Designing an antibody against a Paenibacillus KTSC domain-containing protein, one replacement at a time

The target, a KTSC domain-containing protein from Paenibacillus: MMIRLNEYRYKEEYTYHLLQSLKNGEAEVFRKDFQELHPSDRAHFFLELSESGRCRVYSVLSPGEFGELYAELTSGMQTRCMQELNRPPAAQMLNKSG
The starting antibody Fv, heavy and light variable domains: VH: EVQLQQSGPGLVKPSQTLSLTCAISGDSVSSTSANWNWIRQSPSRGLEWLGRTFYLSRWRNDYAVSVKSRITINPDTSKNQFSLQLNSVTPEDTAVYYCARGTSSEFYPPFMTGLDVWGQGTMVTVSS VL: QAVVTQPASVSGSPGQSITISCTGTSSGVEGYNNISWYQQHPGKAPKLIIYEVSKRPSGISYRFSGSKSGNTASLTISGLQAEDEANYYCSSNLYGASFGGGTKVTVL

In silico complex, binder last:
Amino acid sequence: MMIRLNEYRYKEEYTYHLLQSLKNGEAEVFRKDFQELHPSDRAHFFLELSESGRCRVYSVLSPGEFGELYAELTSGMQTRCMQELNRPPAAQMLNKSG
Amino acid sequence: EVQLQQSGPGLVKPSQTLSLTCAISGDSVSSTSANWNWIRQSPSRGLEWLGRTFYLSRWRNDYAVSVKSRITINPDTSKNQFSLQLNSVTPEDTAVYYCARGTSSEFYPPFMTGLDVWGQGTMVTVSS
Amino acid sequence: QAVVTQPASVSGSPGQSITISCTGTSSGVEGYNNISWYQQHPGKAPKLIIYEVSKRPSGISYRFSGSKSGNTASLTISGLQAEDEANYYCSSNLYGASFGGGTKVTVL
Repeated sequence: MMIRLNEYRYKEEYTYHLLQSLKNGEAEVFRKDFQELHPSDRAHFFLELSESGRCRVYSVLSPGEFGELYAELTSGMQTRCMQELNRPPAAQMLNKSG
Repeated sequence: EVQLQQSGPGLVKPSQTLSLTCAISGDSVSSTSANWNWIRQSPSRGLEWLGRTFYLSRWRNDYAVSVKSRITINPDTSKNQFSLQLNSVTPEDTAVYYCARGTSSEFYPPFMTGLDVWGQGTMVTVSS
Repeated sequence: QAVVTQPASVSGSPGQSITISCTGTSSGVEGYNNISWYQQHPGKAPKLIIYEVSKRPSGISYRFSGSKSGNTASLTISGLQAEDEANYYCSSNLYGASFGGGTKVTVL
């Protein structure tokens, strides 16, 4: 069963929980709770992240899970994802710290 | 050093609009790492967050449910300021009003982490 | 909207440590690790002293520390001094802020 955030009573707490699991490196908790969201809500959450937040998502999702997310993004954001995935690790670290 | 300077009238008649302005120095109202808030304080309600404006890909607003139908917060990039308008005031809106800069969560900028710079406060009395 | 509660007052003698609690009503504080604390002296604006549960802004004394256990966040003031006498507010933050009712700290 998929969760629709705009109809979910505790939507802010759900979003906060996702962020905490992502921030703390709790990859399996993040993947489980992220995948319970409707695909459009996954895309919305992802688009609201900073570049460093997006980079953290790239590191925790499997290729298949990322592919499902990627399919929901606009072509402009798909291009940005590809650029961020190809960026050298040192540049990604600078963006994460900044 | 970031500083916030408030201005606006301290006396407003019931049913009128309360209008306040907060001038920013040492930062930009369009900074993507900050958000710009209004808070009020009264003996009966304590500290009460009213709302904010900030730029994240576009200008955004978040308003407290209690005032959402009456409040507007706008940036003014040319003057590096932001404003509060609260419509249809009653004596229950009497309070000290503060503007404050908020900081953003590292990974999720729409979430704020704290109010790190505050204006001096403006006492607003709503009375006939 | 998260609701957080604080004790009305706490007192201590100079040099002692005191702790102020900030408790959520349901999943509030436990589900929200984005807790900040403010100090307010009479006639002054609040001042941020702790953010994200335990982080101190630049210029804030090491005597102020924050922690969280379960649904309760705590502010500890060690080495209590006369200038610590003030009101202290916790806030649970997300898209906005939800303030506690405040705690008056008295230095005996």

The structures and the outcomes described here are all computed: each comes from a structure prediction model, and none from a laboratory measurement. Whether any of these antibodies really binds is unknown.

Binder residues carry the prefix H: for the heavy chain or L: for the light chain, and residues without a prefix belong to the target. Numbering runs sequentially along each chain, so it doesn't follow the usual antibody schemes.

The modelled site is mostly helical. One helix presents Glu12, Glu13, Thr15, Tyr16, Leu19 and Lys23. Phe45 and Glu48 lie on another helix, followed by a short loop with Leu49 and Ser50, and then by Ser52, Gly53 and Arg56. It is a mixed surface, with greasy and aromatic patches bordered by charges of both signs.

The heavy chain's third loop, CDR-H3, does most of the work. H:Phe107 lies against Lys23, Ser52, Gly53 and Arg56, while its backbone hydrogen-bonds to Ser50. H:Tyr108 covers Thr15, Leu19, Phe45 and Glu48, and H:Phe111 covers Thr15, Tyr16 and Leu19. From CDR-H2, H:Arg60 forms a salt bridge with Glu48. The light chain meets the start of the first helix, around Glu12, Glu13 and Tyr16. This is the first working design, and each mutant below is compared with the working design of its moment.

1. The first mutant is H:p.Tyr108Leu / L:p.Leu94Tyr / L:p.Tyr95Lys. It ranks far lower, so the working design stays. H:Tyr108 sits in the middle of the interface, and the two light-chain residues, in CDR-L3, touch Glu12, with L:Leu94 also reaching Tyr16. The model finds no dependable placement for the mutant, so there are no new contacts to read. Leucine does lack the aromatic ring that tyrosine sets against Phe45, which may contribute, but three replacements came together and none can be singled out.

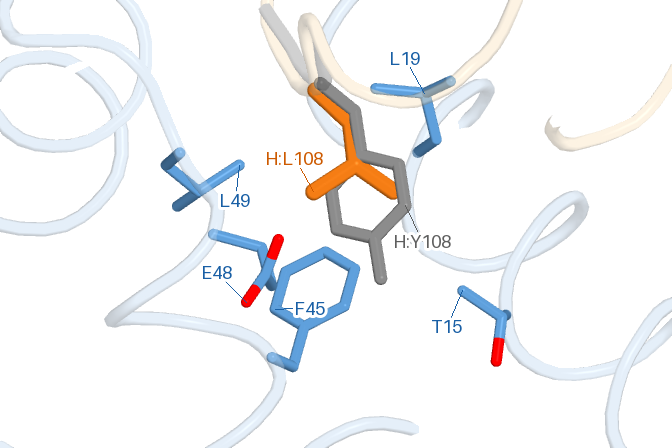
H:p.Tyr108Leu, with the old side chain in gray, the new one in orange and target residues Thr15, Leu19, Phe45, Glu48 and Leu49 in blue. Here and below, any dashes link polar atoms that lie close in one sampled model; only those that persist from model to model count as bonds in the text.

2. Next comes H:p.Tyr108Phe / H:p.Pro109Glu, which is predicted to weaken binding greatly and is not kept. H:Pro109 rests on Leu49 and Ser50, right beside H:Tyr108 in CDR-H3. Again the model settles on no trustworthy pose. Glutamate brings a negative charge to a spot where proline touched a greasy leucine, close to the acidic Glu48, and that is a plausible cost. The pair doesn't show how much belongs to either change.

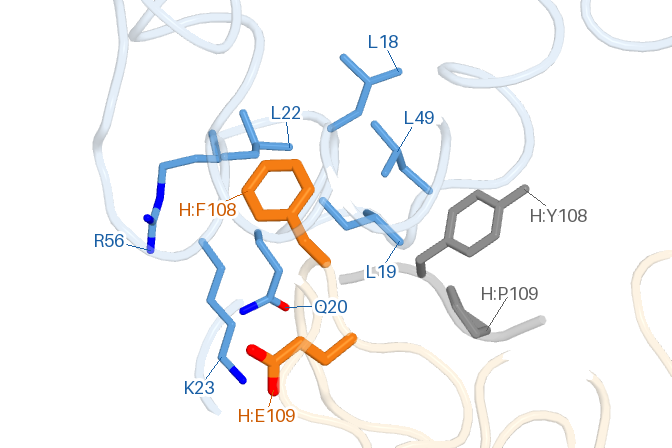
H:p.Tyr108Phe / H:p.Pro109Glu laid onto the earlier design's pose, with Leu18, Leu19, Gln20, Leu22, Lys23, Leu49 and Arg56 of the target.

3. H:p.Arg60Tyr is a single replacement in CDR-H2, and it ranks far worse than the working design, which carries on unchanged. The arginine's one listed contact is its salt bridge with Glu48. Tyrosine has no positive charge to offer that glutamate, which probably explains at least part of the drop. The mutant has no reliable modelled pose, so what tyrosine would touch instead remains unknown.

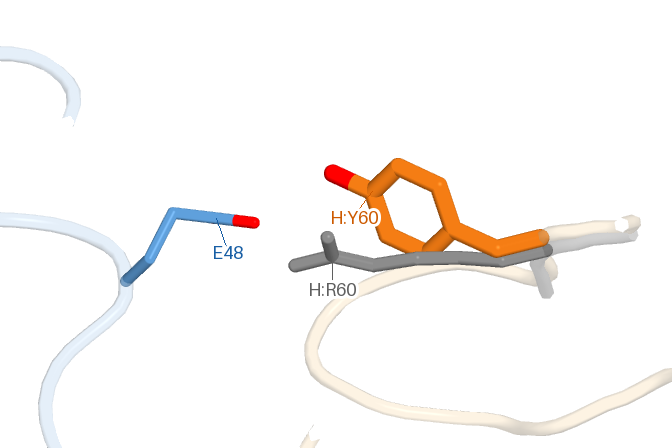
H:p.Arg60Tyr laid onto the earlier design's pose, with the target's Glu48.

4. H:p.Ser57Leu, also in CDR-H2, is predicted to strengthen binding, and it becomes the new working design. The serine has no steady contact with the target. The leucine lies against Leu47, Met77 and Arg80, opening a new patch of contact, and a greasy side chain is a natural match for Leu47 and Met77. Other contacts shift too: H:Leu56 now meets Glu48, H:Tyr108 hydrogen-bonds to Glu48, and L:Tyr32 hydrogen-bonds to the backbone of Glu13. In exchange, L:Asn33 and L:Leu94 lose their packing against Tyr16.

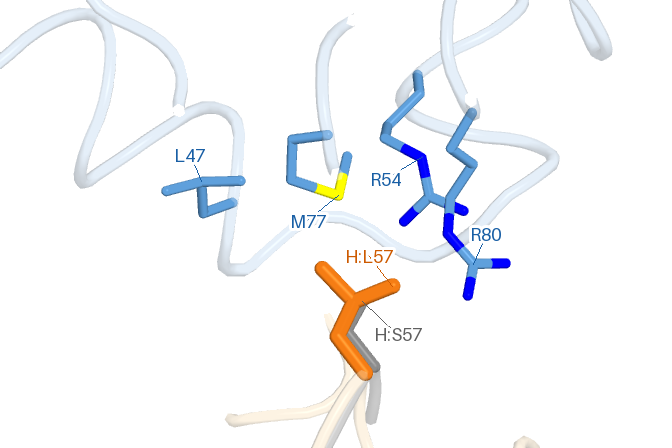
H:p.Ser57Leu, with the old binder laid onto the new pose, beside Leu47, Arg54, Met77 and Arg80 of the target.

5. H:p.Tyr108Phe now appears on its own. It ranks far lower, and the working design is retained. The ring stays where it was, over Thr15, Leu19, Phe45 and Glu48, and even reaches Leu49. Missing are the hydrogen bond to Glu48, since phenylalanine has no hydroxyl, and the contact between H:Leu57 and Met77. These are modest changes beside so large a predicted loss, and the contacts don't fully explain it.

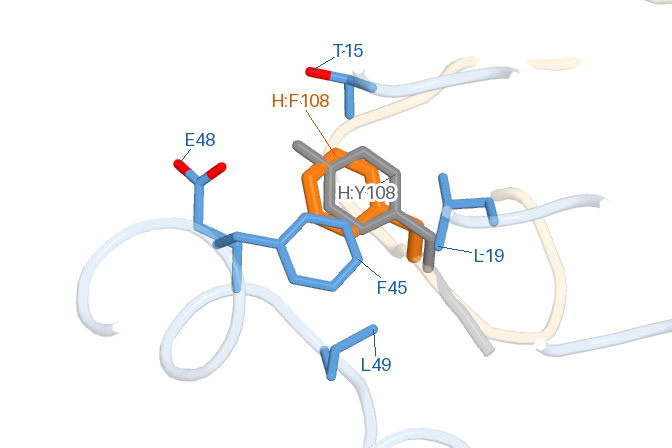
H:p.Tyr108Phe with the target's Thr15, Leu19, Phe45, Glu48 and Leu49.

6. With H:p.Phe107Ile / H:p.Tyr108Arg / L:p.Tyr95Phe, predicted binding falls sharply, and the mutant is dropped. Two neighbors at the heart of CDR-H3 change together, along with the light-chain tyrosine that touches Glu12. Arginine could in principle attract Glu48, but it also carries a charge into a place lined by Leu19 and Phe45, which may suit it poorly. With no dependable pose and three changes at once, that stays a guess.

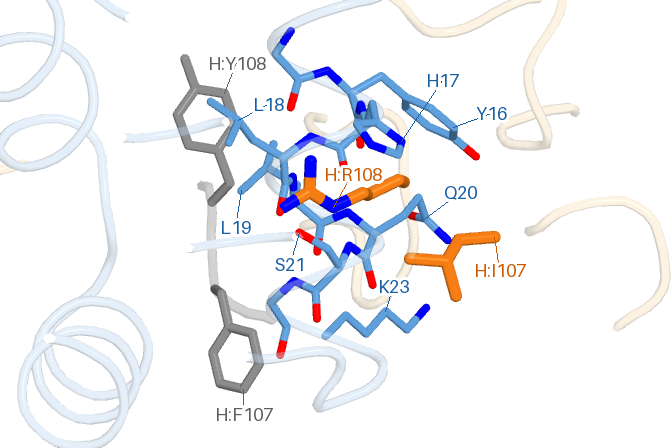
H:p.Phe107Ile / H:p.Tyr108Arg laid onto the earlier design's pose, with target residues Thr15 through Lys23.

7. The mutant H:p.Leu56Gln / H:p.Phe111Ile / L:p.Tyr32Thr also ranks far worse and leaves the working design as it was. In that design H:Leu56 touches Glu48, H:Phe111 covers Thr15, Tyr16 and Leu19, and L:Tyr32 (CDR-L1) leans on Glu13 and Tyr16 while hydrogen-bonding to the backbone of Glu13. Two aromatic side chains beside Tyr16 disappear together, a likely handicap. The model offers no firm pose, so the loss can't be divided among the three.

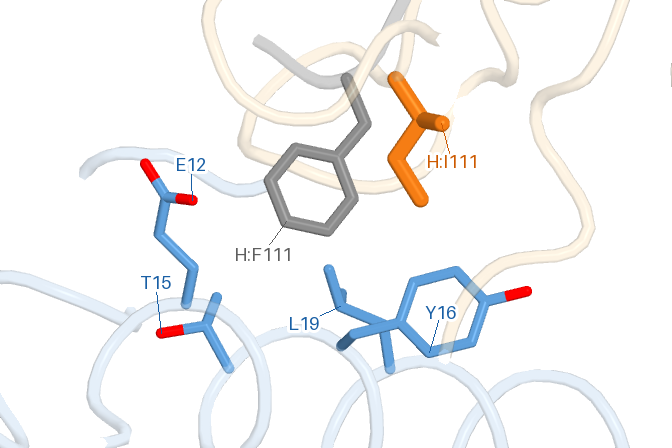
H:p.Phe111Ile laid onto the earlier design's pose, with Glu12, Thr15, Tyr16 and Leu19 of the target.

8. H:p.Glu106Ser / H:p.Phe107Leu / H:p.Pro110Arg is another mutant predicted to bind much more weakly, and it is set aside. H:Glu106 holds Ser50 through its backbone, not its side chain, so serine need not break that bond. H:Phe107 has its broad contact around Lys23 and Arg56, and H:Pro110 touches Glu48. Nothing in the old contacts points clearly to a culprit, and the new pose is too uncertain to help.

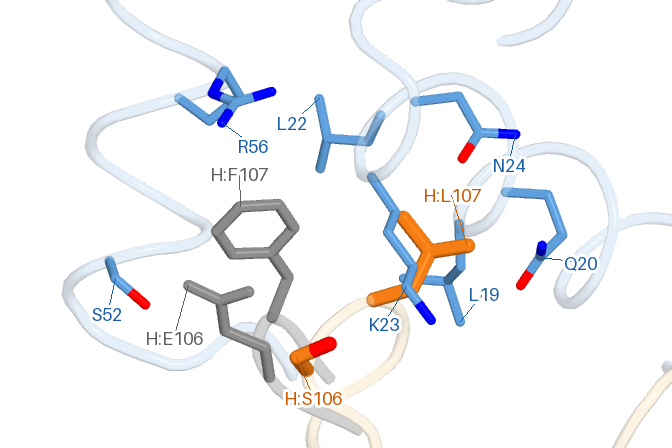
H:p.Glu106Ser / H:p.Phe107Leu laid onto the earlier design's pose, with Leu19, Gln20, Leu22, Lys23, Asn24, Ser52 and Arg56 of the target.

9. H:p.Tyr108Phe / L:p.Tyr95Phe removes a hydroxyl from each chain. It ranks far below the working design, which stays in place. H:Phe108 keeps the ring contacts and adds Leu49 but loses the hydrogen bond to Glu48. L:Phe95 still touches Glu12 and gains a hydrogen bond to it through its own backbone, and L:Leu94 regains Tyr16. Against that, H:Leu57 lets go of Met77 and Arg80, and L:Tyr32 loses its hydrogen bond to Glu13. The heavy-chain change alone also ranked far lower, so the light-chain change at least offers no visible rescue.

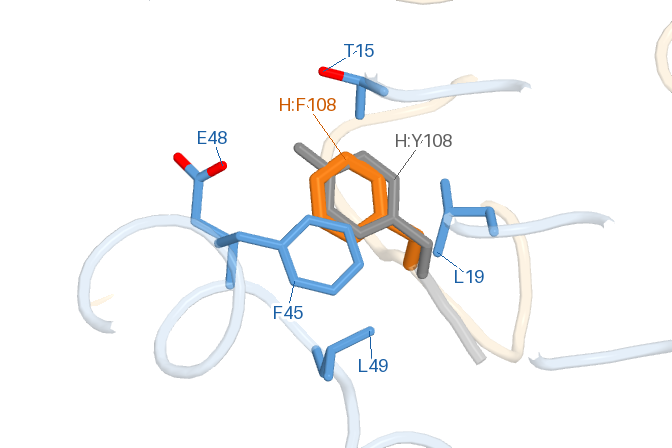
H:p.Tyr108Phe with Thr15, Leu19, Phe45, Glu48 and Leu49 of the target.

10. For H:p.Leu56Ile / H:p.Phe107Leu the prediction is essentially level with the working design, which is therefore kept. H:Leu107 reproduces every contact of the phenylalanine, on Lys23, Ser52, Gly53 and Arg56, along with the backbone hydrogen bonds to Ser50. H:Ile56 makes only glancing contact with Leu47 and Glu48, and H:Leu57 loses Met77 and Arg80. Leucine seems to be greasy enough, and large enough, to stand in for phenylalanine here.

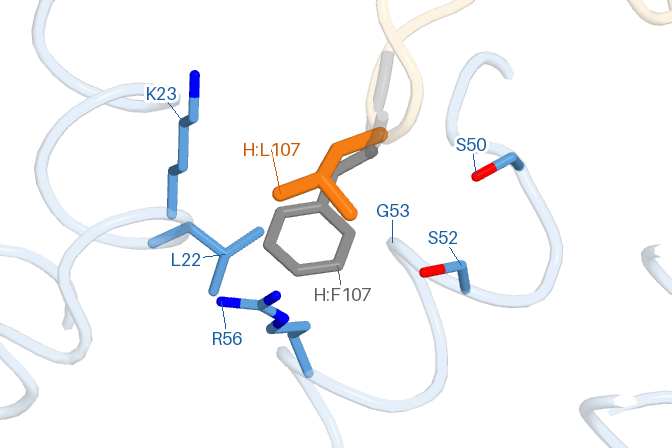
H:p.Phe107Leu with Leu22, Lys23, Ser50, Ser52, Gly53 and Arg56 of the target.

11. L:p.Leu94Phe ranks lower, and the working design holds. Locally it looks like a gain: the larger aromatic ring keeps Glu12 and adds Tyr16. Elsewhere H:Leu57 loses Met77 and Arg80, and L:Tyr32 loses its hydrogen bond to the backbone of Glu13. The bulkier side chain may cost more across the interface than it earns in its own corner.

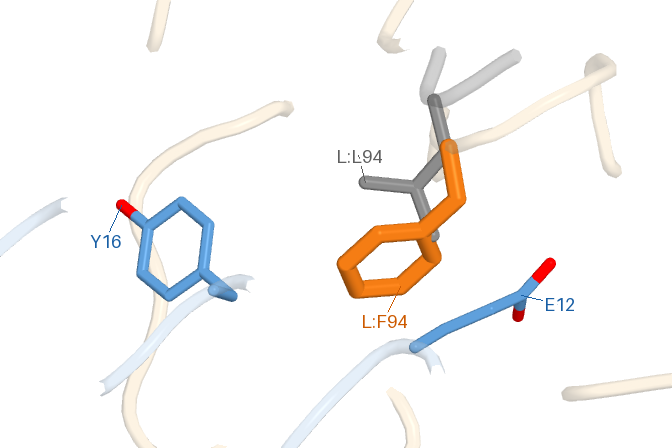
L:p.Leu94Phe with the target's Glu12 and Tyr16.

12. The single replacement H:p.Phe107Gln is predicted to weaken binding greatly, so it isn't carried forward. Phenylalanine's contacts here include the long side chains of Lys23 and Arg56, and its backbone bonds to Ser50. Glutamine is polar and has no ring, so it probably gives up much of the greasy contact. The model has no trustworthy pose for it, which leaves the fate of the backbone bonds open.

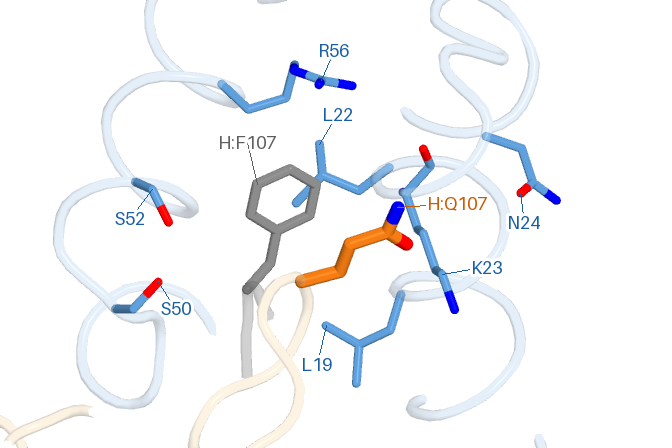
H:p.Phe107Gln laid onto the earlier design's pose, with Leu19, Leu22, Lys23, Asn24, Ser50, Ser52 and Arg56 of the target.

13. L:p.Tyr95Ile ranks worse than the working design and is not adopted. Isoleucine still touches Glu12, as tyrosine did, and L:Leu94 picks up Tyr16. The visible damage is at a distance: H:Leu57 loses its contacts with Leu47, Met77 and Arg80. Isoleucine is neither aromatic nor polar, which may make it a poorer partner for Glu12, though the contacts don't show how the change reaches the heavy chain.

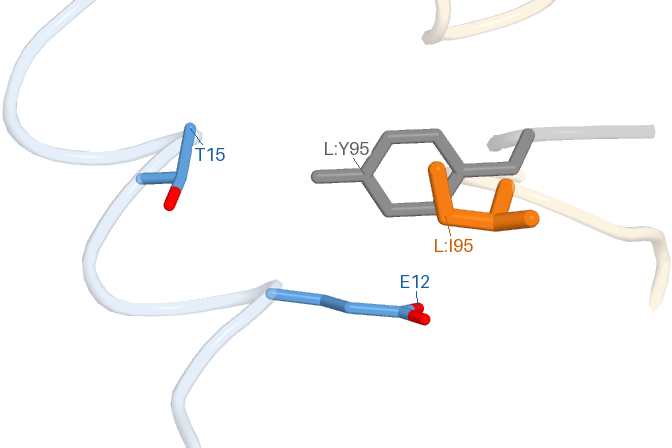
L:p.Tyr95Ile with the target's Glu12 and Thr15.

14. H:p.Arg60Glu reverses a charge, and its predicted binding is weaker, so the arginine remains. In the working design that arginine forms its salt bridge with Glu48 and also hydrogen-bonds to the backbone of Leu47. The glutamate keeps no steady contact with the target, as might be expected when one negative charge faces another. H:Leu57 loses Met77 and Arg80 as well, and L:Tyr32 its hydrogen bond to Glu13, while L:Asn33 and L:Leu94 regain Tyr16.

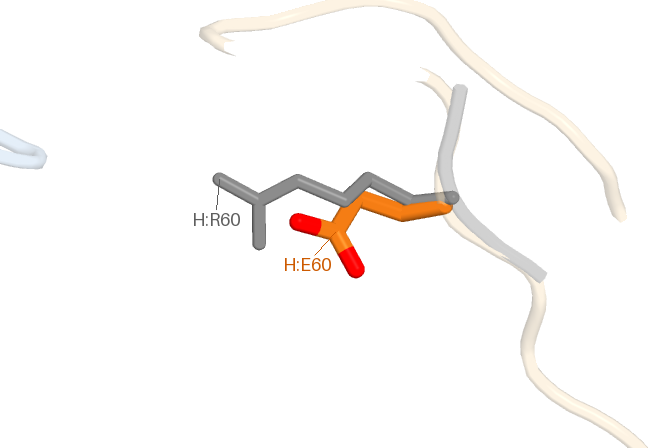
H:p.Arg60Glu, with the old binder laid onto the new pose and no target residue close enough to be drawn.

15. H:p.Phe107Ile / H:p.Pro109Arg / L:p.Tyr95Gly falls far down the ranking and changes nothing in the working design. Glycine has no side chain with which to replace tyrosine's contact with Glu12, and arginine puts a charge where proline sat on Leu49 and Ser50. Either could hurt, as could the isoleucine, but the mutant has no reliable pose and the three effects can't be separated.

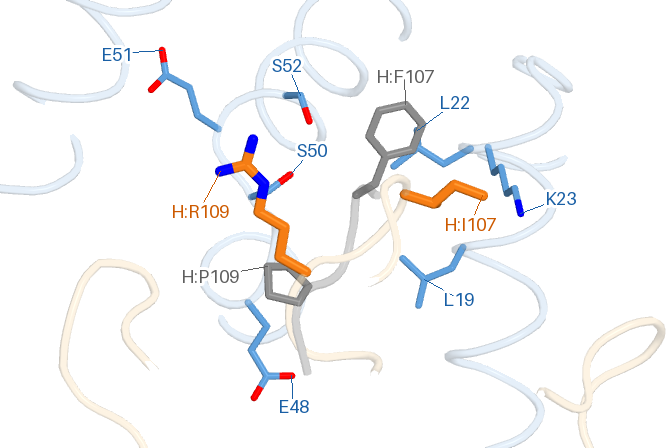
H:p.Phe107Ile / H:p.Pro109Arg laid onto the earlier design's pose, with Leu19, Leu22, Lys23, Glu48, Ser50, Glu51 and Ser52 of the target.

16. H:p.Pro110Phe / H:p.Phe111Trp / L:p.Tyr32Leu is much the poorer design by prediction, and the working design stands. Two heavy-chain side chains grow, one beside Glu48 and the other over Thr15, Tyr16 and Leu19, while L:Tyr32 loses its ring and its hydroxyl. Extra bulk in an already occupied interface may be hard to accommodate. Without a dependable pose, that is only a possibility.

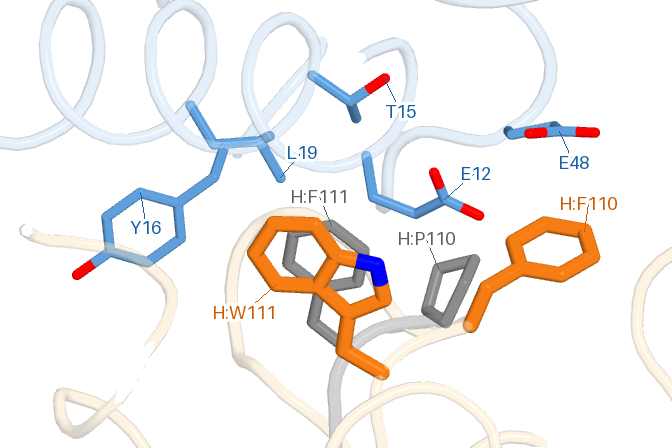
H:p.Pro110Phe / H:p.Phe111Trp with Glu12, Thr15, Tyr16, Leu19 and Glu48 of the target.

17. H:p.Phe107Leu / H:p.Tyr108Phe / L:p.Gly96Thr ranks better and becomes the working design. H:Leu107 keeps all of phenylalanine's contacts, including the backbone bonds to Ser50. H:Phe108 loses the hydrogen bond to Glu48 but gains Leu49. L:Thr96, like the glycine before it, has no steady contact. H:p.Tyr108Phe ranked far lower on its own, so its effect seems to depend on its companions. The contacts don't reveal which one matters, or why.

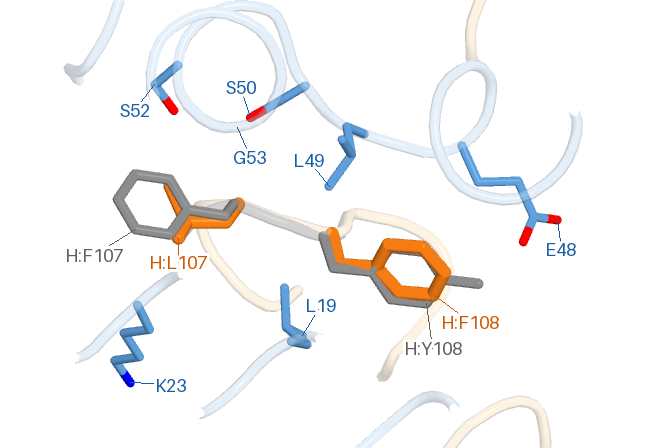
H:p.Phe107Leu / H:p.Tyr108Phe with Leu19, Lys23, Glu48, Leu49, Ser50, Ser52 and Gly53 of the target.

18. H:p.Ser104Ala / H:p.Ser105Asp, at the front of CDR-H3, is predicted to strengthen binding and is carried forward. H:Ser105 only grazes Leu19, whereas H:Asp105 forms a salt bridge with Lys23. Opposite charges make this the likeliest source of the gain. H:Ala104 touches nothing steadily, just like the serine it replaces, but the two changes were never modelled apart.

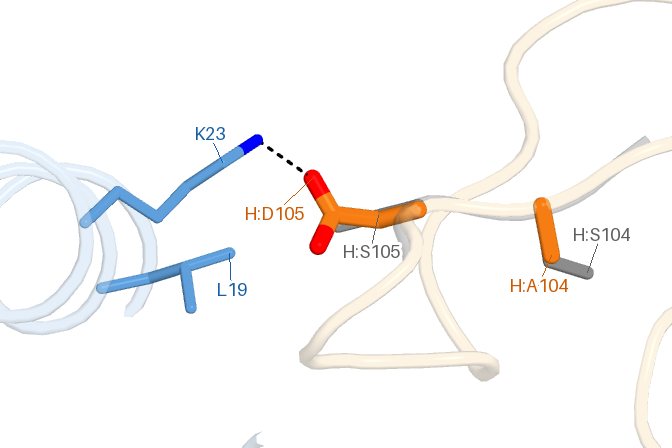
H:p.Ser104Ala / H:p.Ser105Asp with the target's Leu19 and Lys23.

That mutant is the best design overall, and it ranks far better than the starting antibody. It carries H:p.Ser57Leu / H:p.Ser104Ala / H:p.Ser105Asp / H:p.Phe107Leu / H:p.Tyr108Phe / L:p.Gly96Thr, and the model is confident of its interface.

The best design, heavy and light variable domains: VH: EVQLQQSGPGLVKPSQTLSLTCAISGDSVSSTSANWNWIRQSPSRGLEWLGRTFYLLRWRNDYAVSVKSRITINPDTSKNQFSLQLNSVTPEDTAVYYCARGTADELFPPFMTGLDVWGQGTMVTVSS VL: QAVVTQPASVSGSPGQSITISCTGTSSGVEGYNNISWYQQHPGKAPKLIIYEVSKRPSGISYRFSGSKSGNTASLTISGLQAEDEANYYCSSNLYTASFGGGTKVTVL

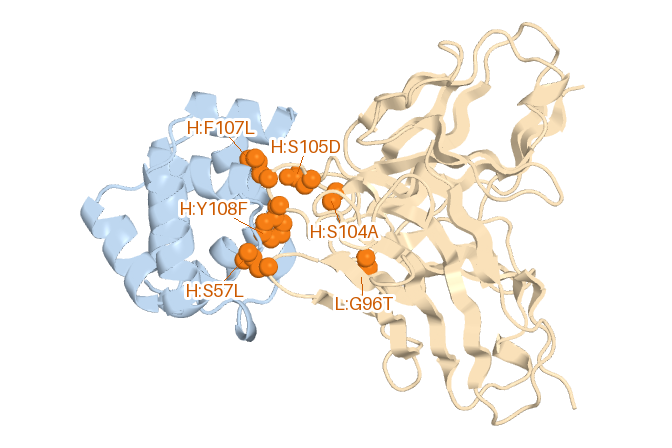
The whole final complex, with the target in pale blue, the binder in pale orange and the side chains that differ from the start as orange spheres.

What does this target want from a binder? The predictions favor a greasy CDR-H3 core framed by well-placed charges. At H:107 they favor a large greasy side chain. Leucine keeps all of phenylalanine's contacts and appears in a mutant that ranks level and in one that ranks better, though also in one that fails alongside other changes. Glutamine fails there by itself, and isoleucine appears only in failing groups. At H:108 an aromatic ring over Leu19 and Phe45 looks right, but the choice between tyrosine and phenylalanine depends on the neighbors: phenylalanine ranks better only together with H:Leu107 and L:Thr96.

Charge matters at the edges. Arginine at H:60 suits Glu48, and both replacements tried there alone, tyrosine and glutamate, rank lower. An acid at H:105 appears to suit Lys23, with the reservation that H:Ala104 arrived with it. Leucine at H:57 has the clearest support of the gains, since it was modelled alone and reaches Leu47, Met77 and Arg80.

On the light chain, the predictions favor leucine at L:94 and tyrosine at L:95, near Glu12 and Tyr16. Phenylalanine at the first and isoleucine at the second each rank lower alone, despite keeping local contact. The changes tried at H:109, H:110, H:111 and L:32 all sit in failing groups, so keeping the original residues is the cautious choice, not a proven need.

The things to avoid are a polar side chain at H:107, a lost or reversed charge at H:60, and the assumption that a replacement which looks good locally is good for the whole interface.